# Reviewing a nanobody interface on a Synechococcus T5 Orf172 domain protein

A histidine on a helix, close to a glutamate and a lysine, marks the site on this target, a bacteriophage T5 Orf172 DNA-binding domain-containing protein from Synechococcus. The site also includes a second helix, the loop after it and nearby strands. None of these nanobodies has been made or assayed; structures and binding effects alike are computed.

Target: MDLNGILLSPQLIKDHLQELMKPGKPYKREELIDLVKERHLQAGGILAQASIISQFKKGLQMMKNNGDIENPLPRYWRIPPNELIEEPAEHEDEPVKEPAEPKVELTVGDGAEKVYGWYYPAYRKLSISEGKNRFPIKVGCTTRNAEQRVQESCGTAPEQPVLGFVAHVDESAIWERFIHSSLTLDGWKRYNSNGNEWFDTSLEELHKIVSLKLAEIERAKKARIADSPPSDNDG

Starting nanobody: QVQLVESGGGLVQAGGSLRLSCAASGFTSPILFMAWYRQAPGKEREWVAAIDTPLNVAKYADSVKGRFTISRDNAKNTVYLQMNSLKPEDTAVYYCYVSSLGDYWGQGTQVTVSA

Folding the sequences together gives this model.
Amino acid sequence: MDLNGILLSPQLIKDHLQELMKPGKPYKREELIDLVKERHLQAGGILAQASIISQFKKGLQMMKNNGDIENPLPRYWRIPPNELIEEPAEHEDEPVKEPAEPKVELTVGDGAEKVYGWYYPAYRKLSISEGKNRFPIKVGCTTRNAEQRVQESCGTAPEQPVLGFVAHVDESAIWERFIHSSLTLDGWKRYNSNGNEWFDTSLEELHKIVSLKLAEIERAKKARIADSPPSDNDG
Amino acid sequence: QVQLVESGGGLVQAGGSLRLSCAASGFTSPILFMAWYRQAPGKEREWVAAIDTPLNVAKYADSVKGRFTISRDNAKNTVYLQMNSLKPEDTAVYYCYVSSLGDYWGQGTQVTVSA
Repeated sequence: MDLNGILLSPQLIKDHLQELMKPGKPYKREELIDLVKERHLQAGGILAQASIISQFKKGLQMMKNNGDIENPLPRYWRIPPNELIEEPAEHEDEPVKEPAEPKVELTVGDGAEKVYGWYYPAYRKLSISEGKNRFPIKVGCTTRNAEQRVQESCGTAPEQPVLGFVAHVDESAIWERFIHSSLTLDGWKRYNSNGNEWFDTSLEELHKIVSLKLAEIERAKKARIADSPPSDNDG
Repeated sequence: QVQLVESGGGLVQAGGSLRLSCAASGFTSPILFMAWYRQAPGKEREWVAAIDTPLNVAKYADSVKGRFTISRDNAKNTVYLQMNSLKPEDTAVYYCYVSSLGDYWGQGTQVTVSA
């Protein structure tokens, strides 16, 4: 394909991906960006200085809307597998392994979105040295990957943050406000920190706040069902 | 039911050693933080040692550094306090503390160090 002087666009990204990707194999978005850039430049095309990531997201979303690509895991993309694969197996390799998920210290719930708590180890170590299990924890929410959101939030901090708590909930923004309000009313909000999302708490306390409220929600749901007239058939 | 079972206290001569144990059972969530505190007669309860499994960190009060060692057996959810070179001022009731969906304290075990 001769692309002499043509700027990369979402439609061209789609065309490149359809030629580059093997059906059934998952790819990281960053890997796909690199492959598409290389192919486009080799064909004589040019790259705009700005926003290749934005154009790439648009191209992927176009393909996803058409059913041409799947997003089976956060940041991973796959063309749906064919019913039959006619190519000879040139490799003896196992299927591509999913990357190991970071081990989160405490988790709760089974919803589609996340509320999370993260911290800097130095503050936790200081608290332990004083015989305490409370330390500064930032509480946020996301519909995306929590580990990525933590990395985006830490800026140029001098140590790596740790994602210590994840709650899997529906309506994560409501849950975040609930947790923030609960900690604030109990007097644990930090007012001398940069931002409004830092609390002197523990991972166990965050787990408890969510677990108790989830139990209350389930009890209330059962009460509403019990108030419905029972269906009694003759069996 | 949450239970903390402490053992290993007793009477010992100065310079001797004791090993305290605290077995934790009935917890439904992971235990990440365990500690020992002590309270001498007429004094407030004071922190002695703590262990944090996620950071792989053990910390000690200045008065016991180099003499006491805290450790944990994760398979048994048991925390230990090895107390060496004991002094009469170590005489106290020693309490196990666990943080898990709440603050949990053991009943205490008496350690008495005679001159």

Numbering is sequential along each chain. Residues named here with numbers up to 101 belong to the binder, and those from 105 upward to the target. The parent is the best design so far.

## 1. Val57Tyr + Ser100Asp

Val57 in CDR2 rests against the target's Lys125, while Ser100 in CDR3 grazes Glu204. Predicted affinity increases greatly, and this mutant becomes the parent. Tyr57 spans Lys125 and Ile128, and Asp100 meets Glu204 and Lys208. The binder shifts, adding hydrogen bonds from Thr28 to Lys208 and Ser29 to His207. Broader helix coverage and an acid near lysine could both help.

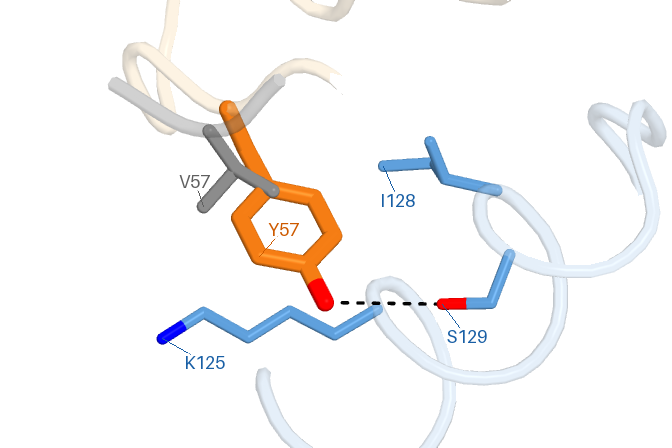
Val57Tyr beside Lys125, Ile128 and Ser129, with the old side chain gray, the new one orange and target residues blue. In every panel, a dashed line is a polar contact in that particular model; the text follows the consensus of the predictions, so the two can differ.

## 2. Ser29His + Asp100Tyr

Ser29 in CDR1 hydrogen-bonds to His207, and Asp100 lies against Glu204 and Lys208. Replacing both sharply decreases predicted affinity. In a shifted pose, His29 touches His207 without the bond, Tyr100 hardly reaches Glu204, and Thr28 and Leu32 lose hydrogen bonds too. The larger rings may displace these polar pairings.

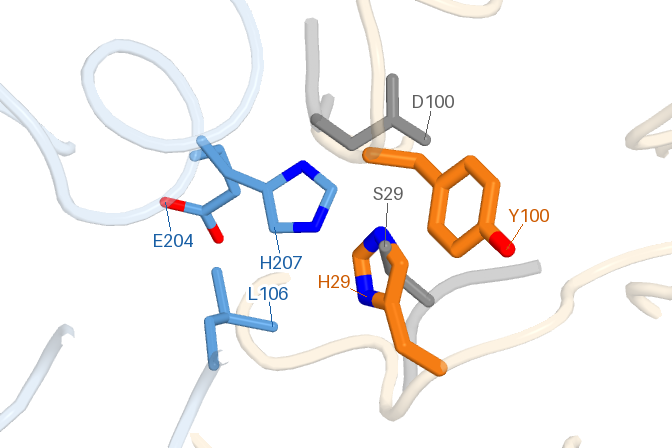
Ser29His + Asp100Tyr near target Leu106, Glu204 and His207, with the parent overlaid on the new pose.

## 3. Lys59Arg + Leu101Gln

Lys59 in CDR2 touches Ser129, while Leu101 in CDR3 sits against Glu205, Lys208 and Ile209. The mutant shows a large decrease in predicted affinity. Arg59 hydrogen-bonds to Ser129 and Gln101 to His207, but the binder moves and Thr28 and Ser29 lose their bonds. The new polar contacts apparently cannot replace those and the leucine's packing.

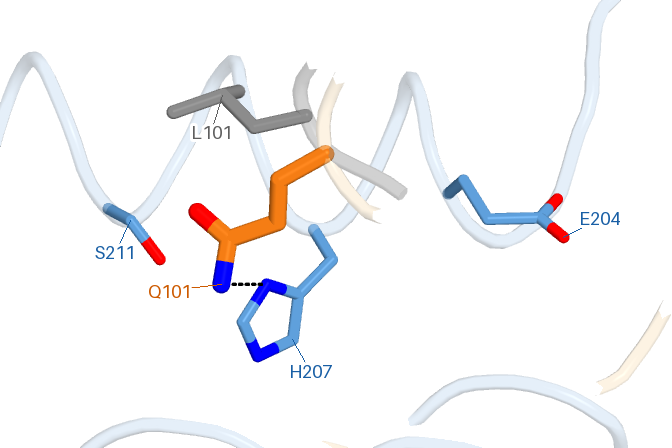
Leu101Gln near target Glu204, His207 and Ser211, with the parent overlaid on the new pose.

## 4. Leu32Asn + Ser99Gln

Leu32 in CDR1 nestles against Leu106, Leu203 and Glu204, while Ser99 in CDR3 skims Asn133 and Glu204. Predicted affinity decreases steeply. The pose shifts, and although Gln99 hydrogen-bonds to Asn133 and Ser202, Asn32 keeps only a faint contact with Glu204. A polar amide probably suits the two target leucines poorly.

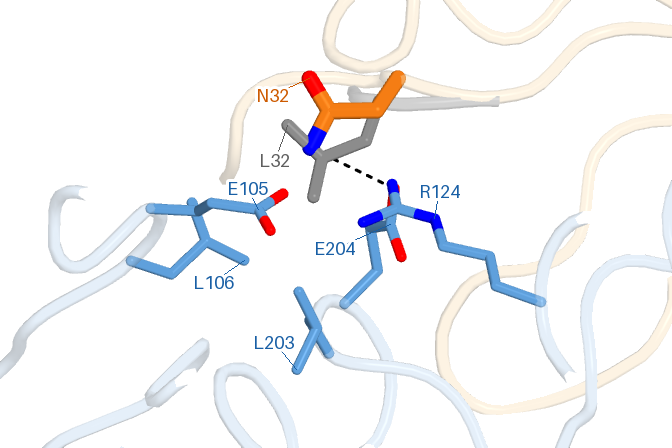
Leu32Asn beside target Leu106, Leu203 and Glu204.

## 5. Phe33His + Tyr57Asp

Phe33 in CDR1 covers Ile128 and the loop from Gly131 to Asn133, and Tyr57 lies along Lys125 and Ile128. Predicted affinity decreases greatly. No reliable pose emerges, so the new contacts are unknown. Both mutations remove nonpolar surface near Ile128, which may outweigh any attraction between Asp57 and Lys125.

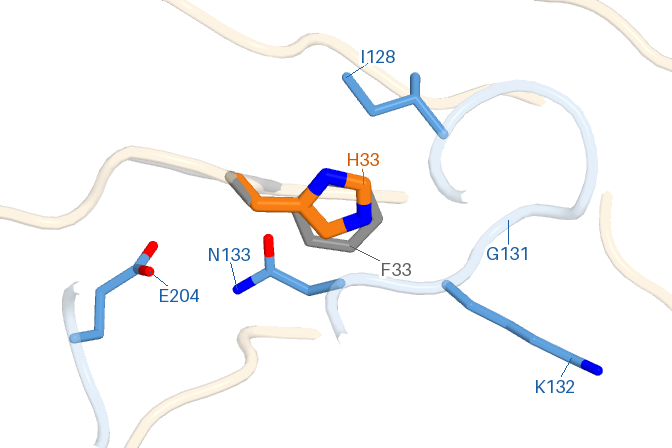
Phe33His placed on the parent's pose, near target Ile128, Gly131, Lys132 and Asn133.

## 6. Leu32Phe + Tyr57Asp + Asp100Ser

Leu32 contacts Leu106, Leu203 and Glu204; Tyr57 contacts Lys125 and Ile128; Asp100 contacts Glu204 and Lys208. Changing all three brings a large decrease in predicted affinity, and the binder cannot be placed with confidence. Asp57, shared with the previous mutant, is a plausible cause but is never tested alone.

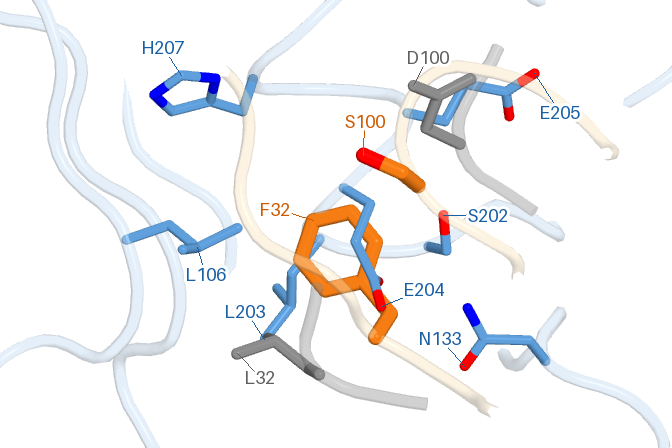
Leu32Phe + Asp100Ser placed on the parent's pose, near target Leu106, Leu203 and Glu204.

## 7. Phe33Leu + Asp52Glu + Leu101Ile

Phe33 covers the target loop, Asp52 in CDR2 forms a salt bridge with Arg124, and Leu101 touches Glu205, Lys208 and Ile209. Predicted affinity decreases sharply, leaving no dependable pose. Each mutation preserves charge or hydrophobicity, which suggests that shape or reach matters at one or more of these positions.

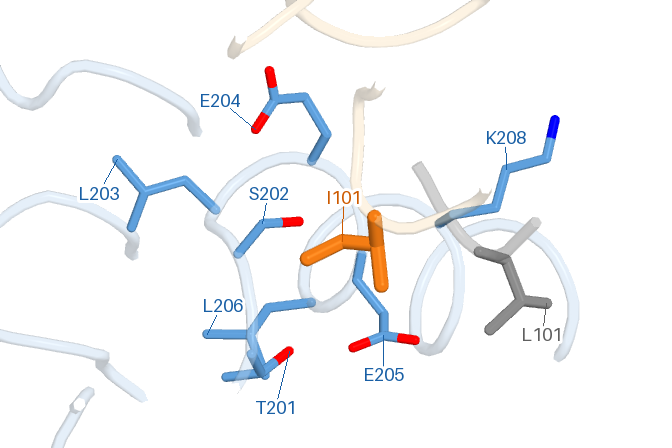
Leu101Ile placed on the parent's pose, near target Glu204, Glu205 and Lys208.

## 8. Ser29Leu + Asp100Ser + Leu101Trp

All three positions face one helix: Ser29 bonds to His207, Asp100 meets Glu204 and Lys208, and Leu101 touches Glu205, Lys208 and Ile209. Predicted affinity increases, making this mutant the parent.

In a shifted pose, Trp101 spreads over His207, Lys208, Ser211 and Leu212, with a hydrogen bond to His207 and a backbone hydrogen bond to Lys208. Leu29 leans on His207, while Ser100 only brushes Glu204. The broad indole, which offers both packing and a hydrogen-bond donor, likely helps offset the bonds lost in CDR1.

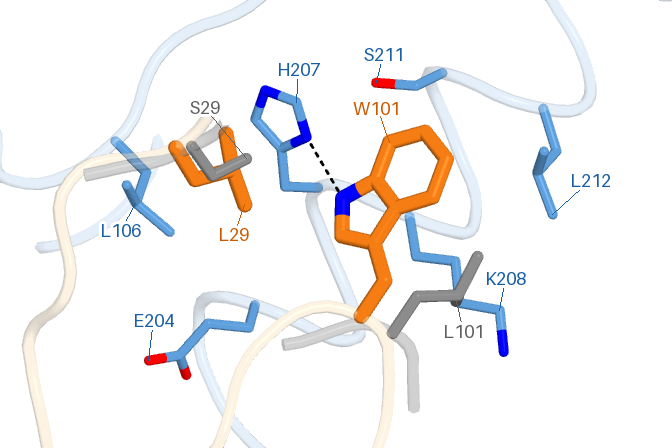
Ser29Leu + Leu101Trp near target His207, Lys208, Ser211 and Leu212, with the previous parent overlaid on the new pose.

## 9. Tyr57Trp + Lys59Thr

Tyr57 rests on Lys125 and Ile128, and Lys59 on Ile128 and Ser129. Predicted affinity is essentially unchanged, so the parent stays. Trp57 touches only Lys125, while Thr59 keeps both contacts and adds a hydrogen bond to Ser129. The lost packing and new bond may cancel.

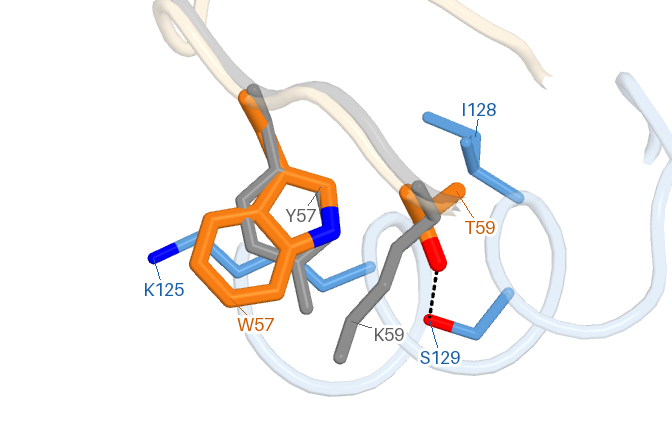
Tyr57Trp + Lys59Thr beside target Lys125, Ile128 and Ser129.

## 10. Tyr57Arg + Ser99Ala

Tyr57 covers Lys125 and Ile128, and Ser99 now hydrogen-bonds to Asn133. A steep decrease in predicted affinity follows, with no trustworthy pose. Arginine may be repelled by Arg124 and Lys125, and alanine lacks serine's bonding hydroxyl. Either could be responsible.

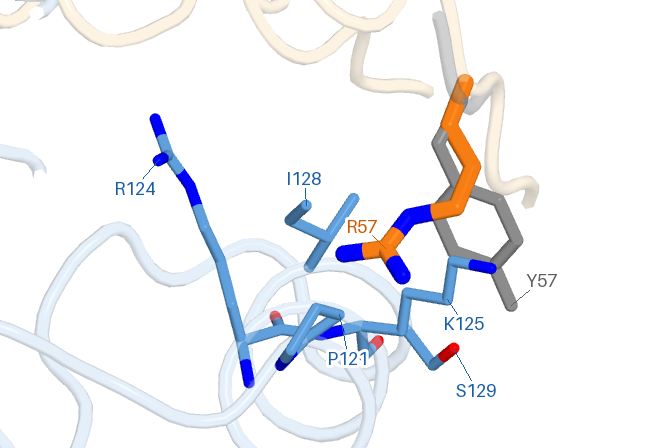
Tyr57Arg placed on the parent's pose, near target Arg124, Lys125 and Ile128.

## 11. Leu29Ser + Leu32Ser + Trp101Leu

Leu29 touches His207, Leu32 meets Leu106 and Leu203, and Trp101 lies along the helix from His207 to Leu212. Predicted affinity decreases greatly, and the binder's placement becomes uncertain. Ser29 and Leu101 both occur in earlier parents with defined poses, so suspicion falls on the polar Ser32, although all three mutations remove nonpolar surface.

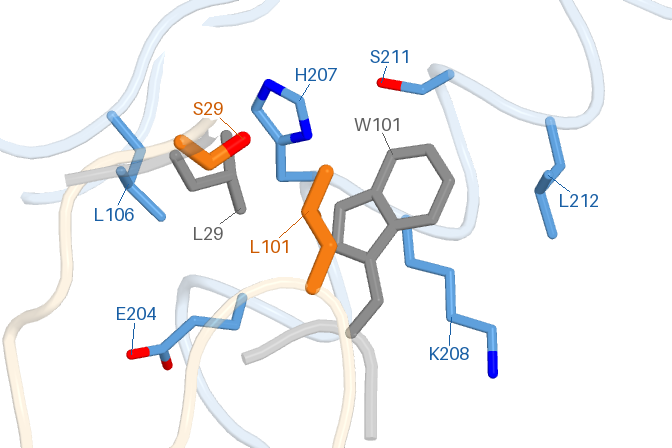
Leu29Ser + Trp101Leu placed on the parent's pose, near target Leu106, His207, Lys208 and Leu212.

## 12. Pro54His + Lys59Gly

Pro54 in CDR2 sits against Glu105 and Arg124, and Lys59 against Ile128 and Ser129. This pair increases predicted affinity and is carried forward. His54 keeps Glu105 and reaches Val162, while Gly59 makes almost no contact. Tyr57 gains a hydrogen bond to Ser129 and Leu32 adds Glu105 and Glu204, though framework Tyr37 loses its bond to Gly131. Histidine's reach may help, as may removing a lysine near a basic helix.

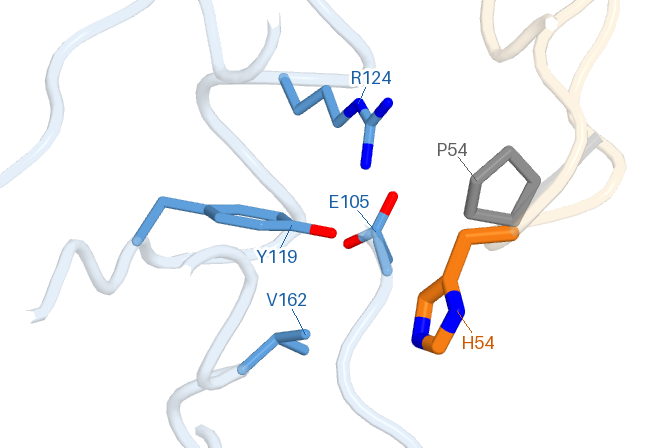
Pro54His beside target Glu105, Tyr119, Arg124 and Val162.

## 13. Phe33Tyr + Ala50Asp + Ser100Tyr

Phe33 lies on Lys132 and Asn133, Ala50 in CDR2 skims Ile128 and Gly131, and Ser100 grazes Glu204. Predicted affinity decreases sharply, with no reliable pose to explain why. Burying a charge near Ile128 could be costly, and Tyr100, also present in mutant 2, may be too bulky.

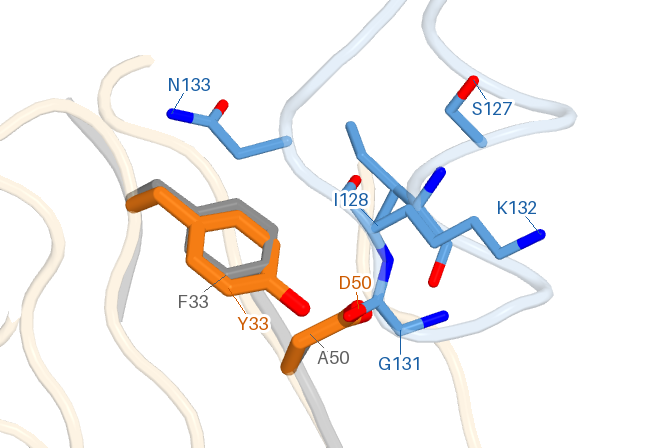
Phe33Tyr + Ala50Asp placed on the parent's pose, near target Ile128, Gly131, Lys132 and Asn133.

## 14. Leu32Phe + His54Phe

Leu32 touches Glu105, Leu106, Leu203 and Glu204, while His54 meets Glu105 and Val162. Predicted affinity holds about level, and the parent is retained. Phe32 keeps every contact but Leu203, and Phe54 trades Val162 for Arg124. Tyr57 loses its bond to Ser129 as Tyr97 gains one to Asn133. Both rings seem tolerated, at least together.

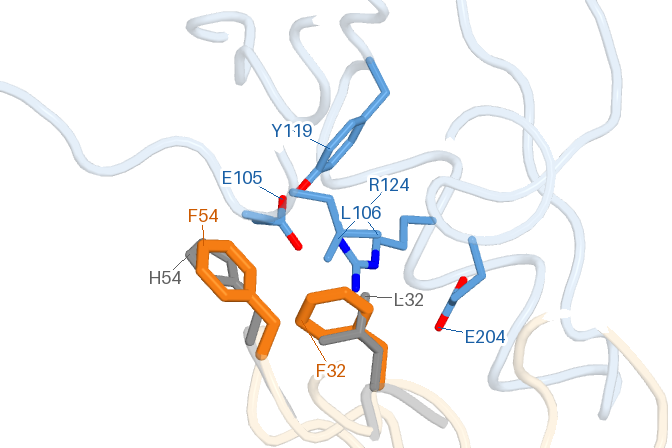
Leu32Phe + His54Phe near target Glu105, Leu106, Arg124 and Glu204, with the parent overlaid on the new pose.

## 15. Leu32Phe + Trp101Phe

Leu32 occupies the patch around Leu106 and Leu203, while Trp101 bonds to His207 and Lys208 and reaches Ser211 and Leu212. Here predicted affinity decreases. Phe32 still meets both leucines, but Phe101 touches only His207 and Lys208, with neither hydrogen bond. Since mutant 14 tolerates Phe32, losing the indole is the likelier cause.

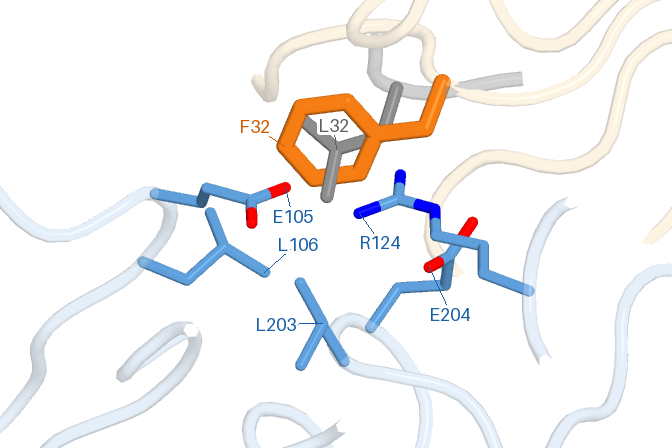
Leu32Phe beside target Glu105, Leu106, Leu203 and Glu204.

## 16. Leu29Asn + Phe33Tyr

Leu29 bridges Leu106 and His207, and Phe33 rests on Lys132 and Asn133. The result is a decrease in predicted affinity. Tyr33 adds Ile128 and a hydrogen bond to the Gly131 backbone, but Asn29 finds no stable partner and Trp101 loses its backbone bond to Lys208. The missing leucine packing probably contributes.

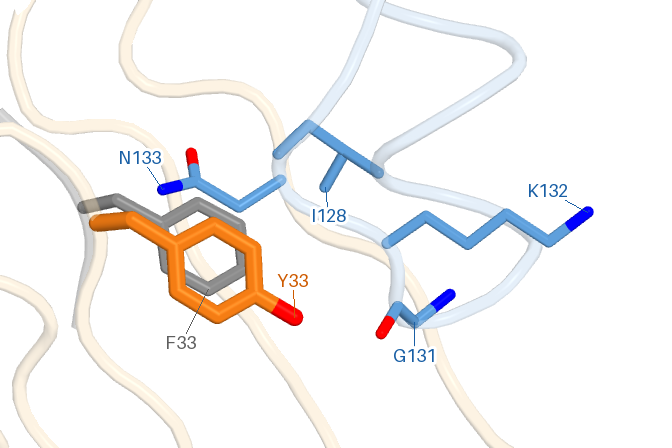
Phe33Tyr beside target Ile128, Gly131, Lys132 and Asn133.

## The resulting design and what the target favors

Mutant 12 is the best overall, with a confidently modelled interface and far higher predicted affinity than the start. It carries Ser29Leu + Pro54His + Val57Tyr + Lys59Gly + Leu101Trp.

Final nanobody: QVQLVESGGGLVQAGGSLRLSCAASGFTLPILFMAWYRQAPGKEREWVAAIDTHLNYAGYADSVKGRFTISRDNAKNTVYLQMNSLKPEDTAVYYCYVSSWGDYWGQGTQVTVSA

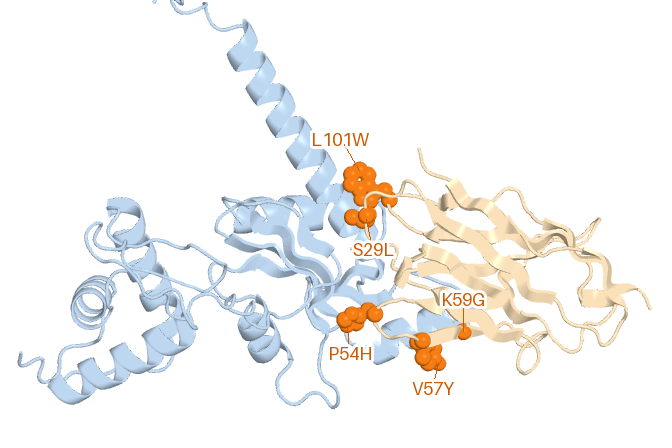
The final complex, with the target pale blue, the binder pale orange and side chains that differ from the start as orange spheres.

Every mutant combines several changes, so preferences at single positions are inferences. Around the target's His207, the predictions favor tryptophan at binder position 101, for packing and hydrogen bonding, accompanied by leucine at 29. Against Leu106 and Leu203, they favor a hydrophobic residue at 32, either leucine or phenylalanine.

On the other helix, they favor an aromatic residue at 57 over Lys125, with histidine at 54 and glycine at 59 as a useful pair. Trp47, Asp52 and Leu55 also contact this helix, while Phe33 and Ser99 hold the adjoining loop at Asn133.

The predictions argue against small polar residues at 32, either charge at 57 and smaller replacements for Trp101, and more tentatively against Asn29, Asp50 and Tyr100. Across these models, a new hydrogen bond tends to bring no net gain when nonpolar packing is lost alongside it.